# Designing a nanobody against a DUF4219 domain-containing protein

The surface this nanobody covered on its target, a DUF4219 domain-containing protein from Puccinia sorghi, consisted of two helical segments and their adjoining loops. It mixed greasy leucines with lysines and exposed backbone. Every structure and binding outcome here was predicted by computer, and none was measured.

Target sequence: MEKLDLIYLKLAIDSVPVLTQDNYSIWHTRILNYFDILKIKDYFLEGKGAISKDDSRNVRTILTAKIDASVHANVITHLNKDGALLIWKAIINFFASQHAN

Starting nanobody: QVQLQESGGGLVQAGGSLRLSCAASGNIGSIATSGWYRQAPGKEREFVASIDRDDDTDYADSVKGRFTISRDNAKNTVYLQMNSLKPEDTAVYYCAVLADDVLDPFKPKIYWGQGTQVTVSS

The predicted pose of the binder on its target:
Amino acid sequence: MEKLDLIYLKLAIDSVPVLTQDNYSIWHTRILNYFDILKIKDYFLEGKGAISKDDSRNVRTILTAKIDASVHANVITHLNKDGALLIWKAIINFFASQHAN
Amino acid sequence: QVQLQESGGGLVQAGGSLRLSCAASGNIGSIATSGWYRQAPGKEREFVASIDRDDDTDYADSVKGRFTISRDNAKNTVYLQMNSLKPEDTAVYYCAVLADDVLDPFKPKIYWGQGTQVTVSS
């Protein structure tokens, strides 16, 4: 990975706010931009294909680092904490269920 | 209908061993993670162990080195081998499975068994 690509990736990660009950829309947009830079956006939107173990670890790390304690307590379990797609699904379903009400 | 059936519980002396089994049946989607929880009288249900489809495992600190989780895909079954049992391991043990919903694979569900009693006497 070239030095410039690492700089853009860091800027994208740093632009992701910590997810709270009040900022899901902007958090979601910026996480999707991060996925787009890694060229893994369709995996998270469609559940199709596969991602590398490195990408899975990186996404899992970022998702857990960019959610606050209250959100973490509602979405992360011992059964999903090691799966990037599982964590992603849990977050989006948690906020979708609140919106549907 | 998804059914999780636990078996292998019972009464055992401290220092003894038990092997729990959990068989999944019915219209269950793709299983991502299987695990065991337990609930002692007057306490909250707590995590014991989990295993994912890559056979990566996780254990509660209180059971590490004594309990081993495994699975058999041919039998659609997950196991918990419990060695060096202590009275504090006395609880109802519940099987838990995180799997895709057959109707919406983007909405995974946790399925629970009815539980099996484990009693460890001193």

Residues are numbered sequentially along each chain, without an antibody numbering scheme. At the start, the nanobody's CDR3 loop reached the target's Leu45 to Gly47 and Lys89 to Asn93, while CDR1, CDR2 and framework residues gathered around the target's His78 to Lys81. All substitutions were made in the nanobody, each round building on the running best.

Round 1. A96D, D100Q and F106R all fell in CDR3. Ala96 had grazed the target's Leu79, Asp100 had formed a salt bridge with its Lys89, and Phe106 had packed against its Leu45, Glu46, Gly47, Lys89 and Ile92. The variant was predicted to bind much more weakly and had no reliable pose. Placing charges beside greasy target residues may have been costly.

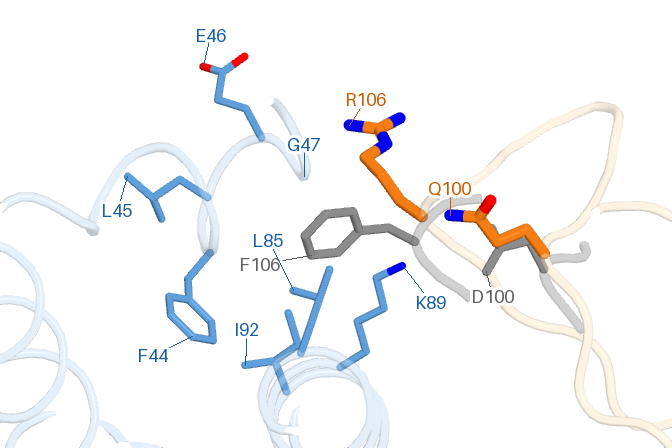
F106R and D100Q laid onto the earlier pose near the target's Leu45, Lys89 and Ile92, with old side chains gray, new ones orange and target residues blue. Dashes in these pictures mark polar contacts in a single prediction; the discussion ignores those that don't recur across predictions.

Round 2. A32E in CDR1 came with F106L and P108I in CDR3. Ala32 had rested on the target's Leu86, Phe106 in the Leu45/Ile92 patch, and Pro108 on Lys89. Tighter binding was predicted, and this became the running best. Glu32 still touched Leu86, while Leu106 gave up Lys89 but kept the rest of the patch and a backbone hydrogen bond to Asn93. Ile108 packed on Leu86 and Lys89 and made its own backbone bond to Asn93. Unlike proline, isoleucine has a backbone NH to donate, which may have helped, though the three substitutions were not tested separately.

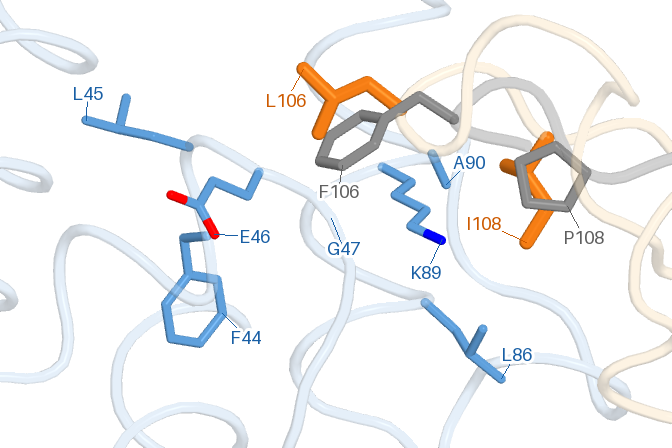
F106L and P108I beside the target's Leu45, Leu86 and Lys89.

Round 3. D58T, L106A and I108P replaced a CDR2 aspartate paired with the target's Lys81 and the CDR3 residues lying on its Leu45/Ile92 patch and Leu86. The combination was predicted to be very harmful, leaving no dependable pose. It probably sacrificed a salt bridge and hydrophobic packing at once.

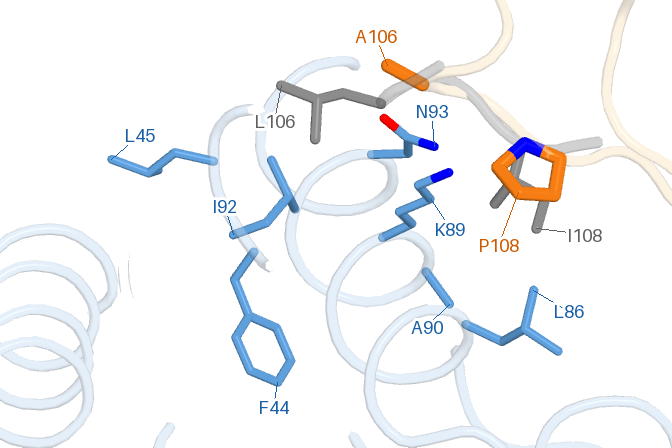
L106A and I108P near the target's Leu45, Leu86, Ile92 and Asn93.

Round 4. G35A and A96T enlarged two residues that skimmed the target's Leu79, and D100A removed the charge facing its Lys89. Predicted binding was far weaker, with no trustworthy placement. Crowding near Leu79 or the loss of a polar partner for Lys89 could have been responsible.

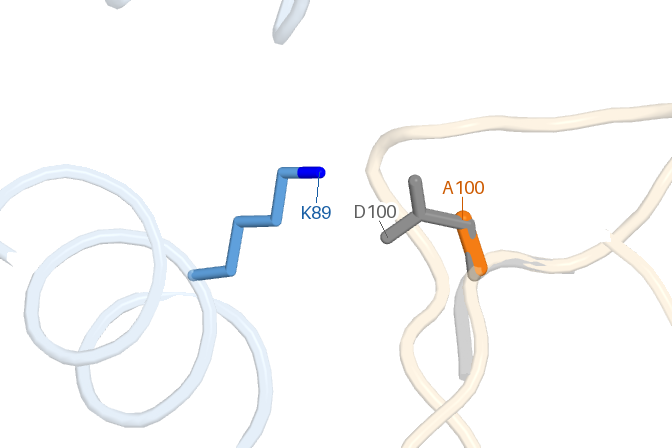
D100A laid onto the earlier pose beside the target's Lys89.

Round 5. P105Y, L106A and I110L altered CDR3, where Pro105 had made a backbone hydrogen bond to the target's Lys89, Leu106 had covered the Leu45/Ile92 patch, and Ile110 had packed on Leu79. This design was predicted to bind much more weakly. Tyr105 kept the backbone bond, added one to the backbone of the target's Tyr43, and spread over Leu45 to Gly47, Leu85 and Lys89. However, Ala106 only brushed the target and lost its bond to Asn93, and Leu110 hardly reached Leu79. The tyrosine's new contacts apparently could not make up for the losses.

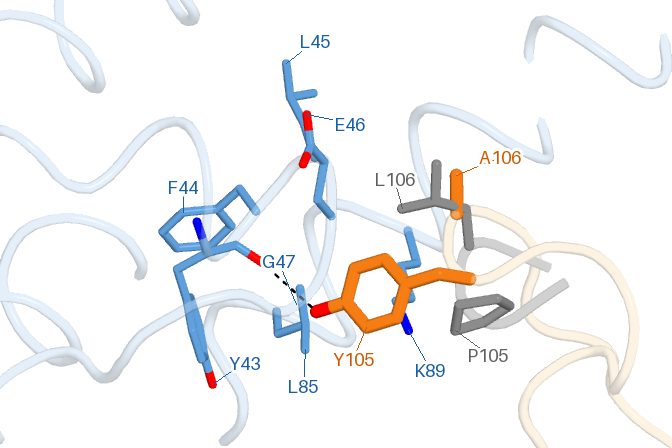
P105Y and L106A near the target's Tyr43, Leu45, Leu85 and Lys89.

Round 6. D58E, L106A and I108M changed the residues facing the target's Lys81, its Leu45/Ile92 patch, and its Leu86 and Lys89, respectively. The prediction was for much weaker binding, with no settled pose. Glutamate preserved the charge and methionine the greasy character, so the shortened side chain at 106 was a natural suspect.

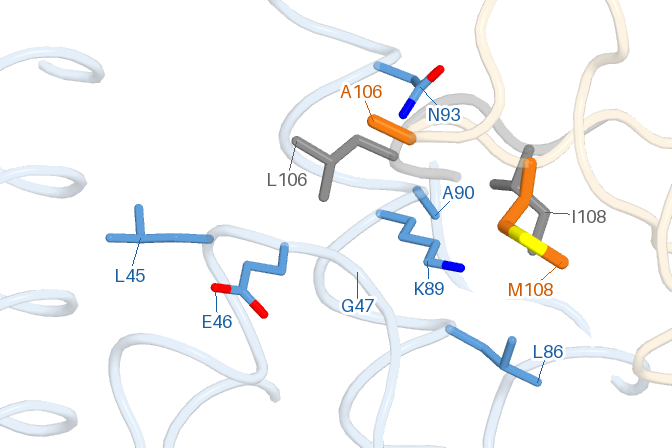
L106A and I108M laid onto the earlier pose near the target's Leu45, Leu86 and Lys89.

Round 7. L98I, D100Q and L106I acted on CDR3 residues that had touched the target's Leu79 and Asn80, its Lys89, and its Leu45/Ile92 patch. Together they were predicted to be very harmful, and no convincing complex emerged. Isoleucine branches closer to the backbone than leucine and may have fitted poorly, although the glutamine could also have contributed.

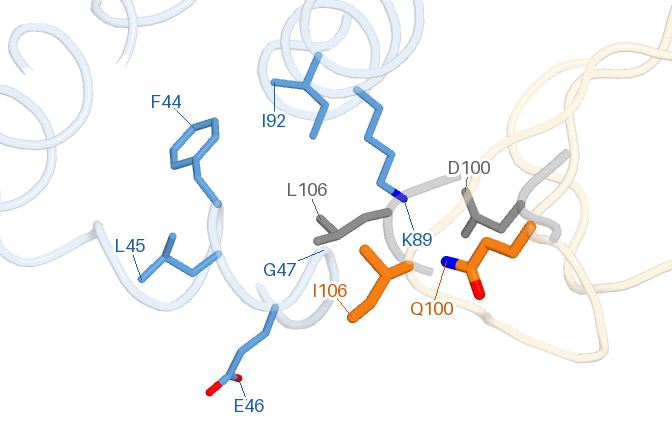
L106I and D100Q laid onto the earlier pose near the target's Leu45, Lys89 and Ile92.

Round 8. E32P replaced the CDR1 residue on the target's Leu86, and D55G a CDR2 residue with no lasting contact. The pair was predicted to bind far more weakly and could not be placed reliably. Proline restricts a backbone and glycine loosens it, so either might have disturbed its loop.

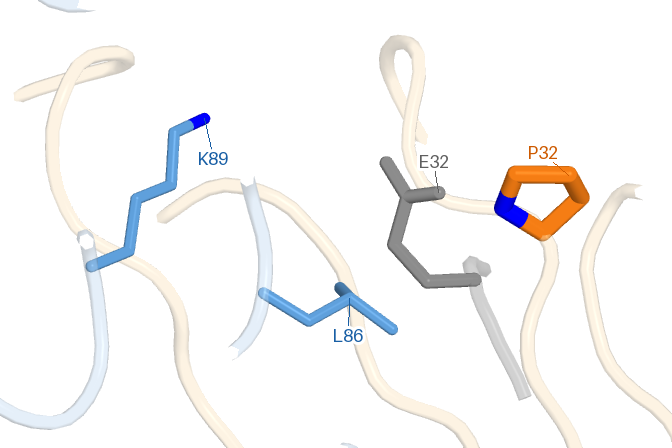
E32P beside the target's Leu86 and Lys89.

Round 9. D52N neutralized a CDR2 residue with no steady target contact, while I110T shrank a CDR3 residue packed on the target's Leu79. These substitutions were predicted to be helpful and entered the running best. Asn52 still made no steady contact, and Thr110 only grazed Leu79. The nanobody's Asp58 no longer sat close to the target's like-charged Asp82, which may have eased repulsion, but the contacts did not clearly explain the gain.

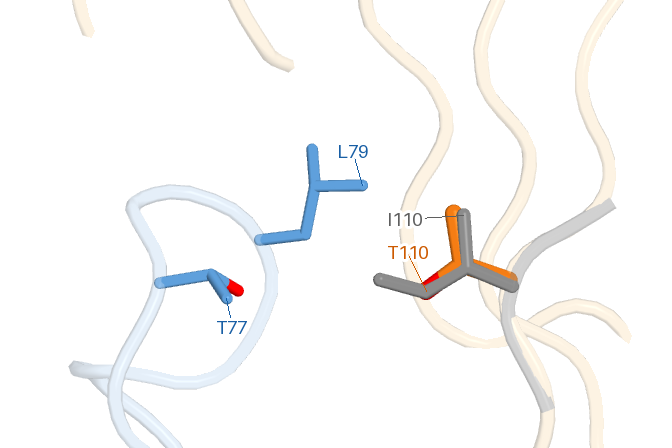
I110T beside the target's Thr77 and Leu79.

Round 10. A96F, L98Y and I108R brought large side chains into CDR3. Ala96 had skimmed the target's Leu79, Leu98 had packed on Leu79 and Asn80, and Ile108 now lay on Lys89. Binding was predicted to be much weaker, with no credible pose. The rings may have crowded Leu79, and the arginine may have repelled Lys89.

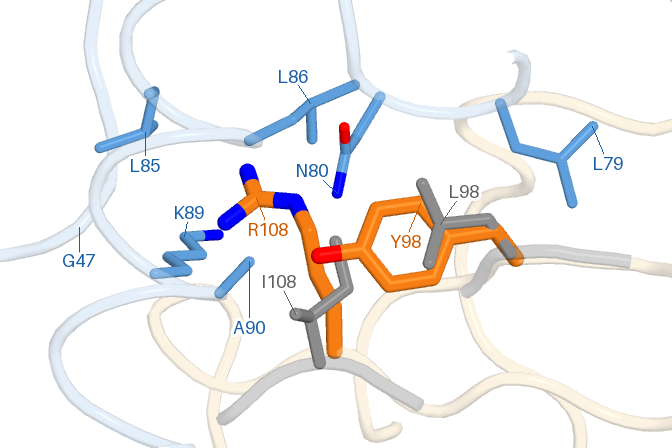
I108R and L98Y laid onto the earlier pose near the target's Leu79, Asn80, Leu86 and Lys89.

Round 11. G35W, D100A and L106T changed a glycine at the edge of the target's Leu79, the salt-bridge partner of its Lys89, and the leucine on its Leu45/Ile92 patch. The set was predicted to be very harmful and gave no reliable structure for the complex. Tryptophan may have lacked room, while threonine offered less greasy surface than leucine.

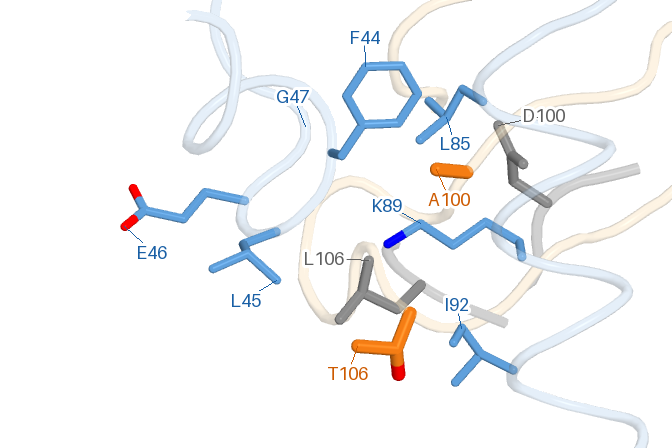
L106T and D100A near the target's Leu45, Lys89 and Ile92.

Round 12. T33H and G35K in CDR1 accompanied L106Y. Thr33 had packed on the target's Leu79 and hydrogen-bonded to its backbone, Gly35 had grazed the same residue, and Leu106 had occupied the Leu45/Ile92 patch. The nanobody was predicted to bind much more weakly, in a shifted pose. His33 moved onto the target's Asp82 and Leu86, Lys35 bonded to Asp82 and the Leu79 backbone, and Tyr106 traded its packing for a hydrogen bond to the Leu45 backbone. The nanobody's Glu32 gained a salt bridge to Lys89, but its Asp58 lost Lys81 and its Phe47 lost His78. The new contacts seemed a poor exchange for the original fit.

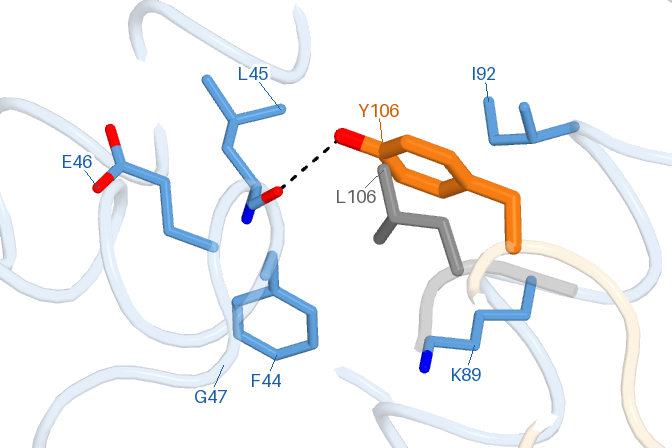
L106Y near the target's Leu45, Glu46, Gly47 and Ile92.

Round 13. L106A and K107R changed CDR3 neighbors, the first seated on the target's Leu45/Ile92 patch and the second just reaching its Asn93. Much weaker binding was predicted. Arg107 packed on Asn93, but Ala106 lost the patch and its backbone bond, retaining only a glancing touch on Lys89. Since lysine to arginine is a mild change, this was the clearest hint that position 106 needed hydrophobic bulk.

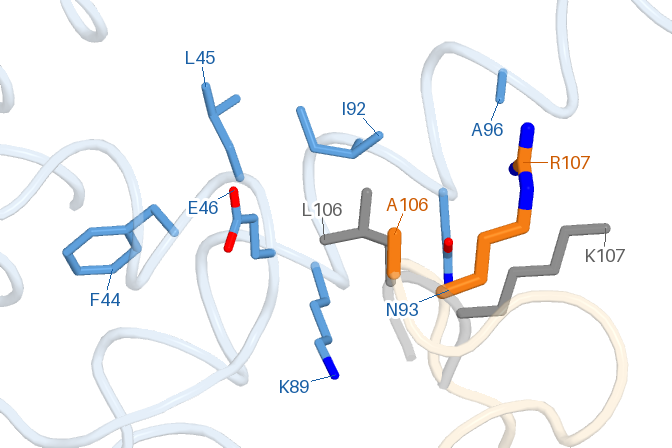
L106A and K107R near the target's Leu45, Ile92 and Asn93.

Round 14. G29D and S30T changed CDR1 residues with no steady target contact, and D100N replaced the aspartate paired with the target's Lys89. The variant was predicted to bind more tightly and became the running best. Asp29 and Thr30 remained without steady contacts, Asn100 hydrogen-bonded to Lys89, and the nanobody's Leu98 regained a contact with the target's Leu86 that it had made at the start. The salt bridge was evidently dispensable, perhaps because asparagine kept aspartate's length and a polar tip, though no single substitution could be credited.

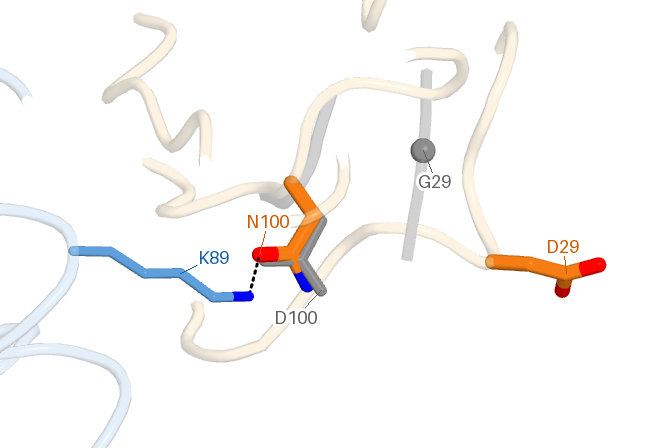
D100N and G29D, with the target's Lys89.

Round 15. S50Q in CDR2 and A96Q in CDR3 lengthened two small residues. Both had lightly touched the target's Leu79, and Ser50 also its His78. The pair was predicted to be very harmful, with no dependable pose. Light contact may have reflected a tight space that could not take glutamine.

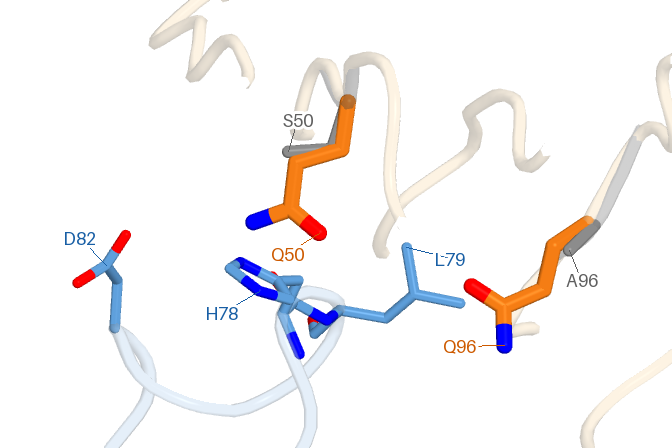
S50Q and A96Q laid onto the earlier pose near the target's His78, Leu79 and Asp82.

Round 16. S34V and G35S altered CDR1 residues bordering the target's Leu79, and L106I reshaped the side chain on its Leu45/Ile92 patch. Far weaker binding was predicted, and the pose was uncertain. Extra bulk near Leu79, the different branching at 106, or both may have spoiled the fit.

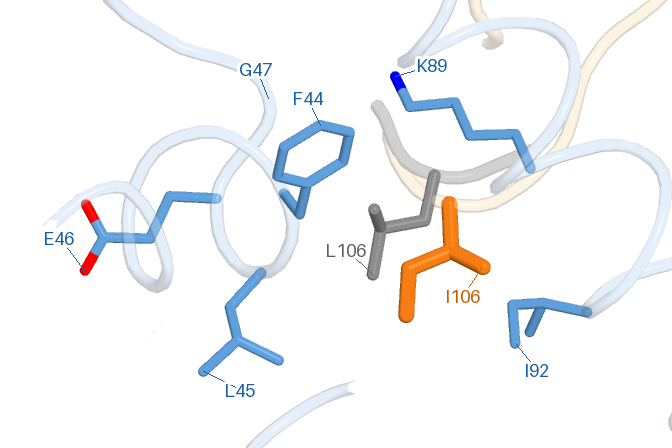
L106I near the target's Leu45, Gly47 and Ile92.

The best design overall came from round 14 and carried G29D, S30T, A32E, D52N, D100N, F106L, P108I and I110T. It was predicted to bind much more tightly than the starting nanobody, with a confidently modelled interface.

Final nanobody: QVQLQESGGGLVQAGGSLRLSCAASGNIDTIETSGWYRQAPGKEREFVASINRDDDTDYADSVKGRFTISRDNAKNTVYLQMNSLKPEDTAVYYCAVLANDVLDPLKIKTYWGQGTQVTVSS

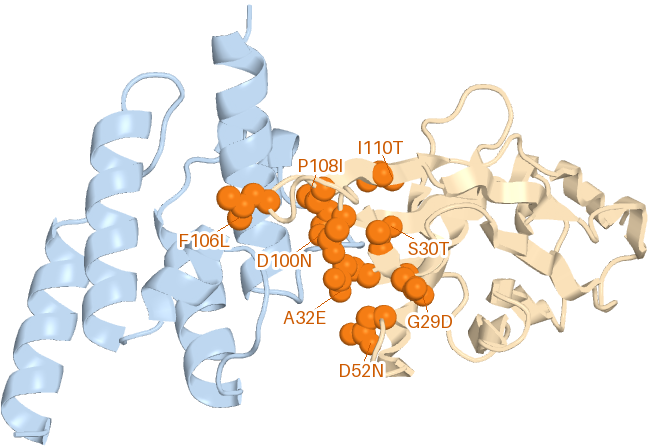
The final complex, with the target pale blue, the nanobody pale orange and side chains that differ from the start shown as orange spheres.

The predictions favored a binder that held both ends of this surface. At one end, they favored a sizeable hydrophobic residue at nanobody position 106, leucine in the best design, against the target's Leu45 to Gly47 and Ile92. Ile108 and a short polar residue at 100 met the target's Lys89, while backbone hydrogen bonds ran from Pro105 to Lys89 and from Leu106 and Ile108 to Asn93. At the other end, the nanobody's Thr33, Tyr37 and Leu98 surrounded the target's Leu79, with Phe47 on His78 and Asp58 paired with Lys81. Between them, Glu32 and Leu98 covered the target's Leu86.

The predictions disfavored small, polar, charged or beta-branched residues at 106, proline at 32, and anything larger than Gly35, Ser50 or Ala96 beside the target's Leu79. Because every round combined substitutions, these preferences are inferences rather than isolated effects.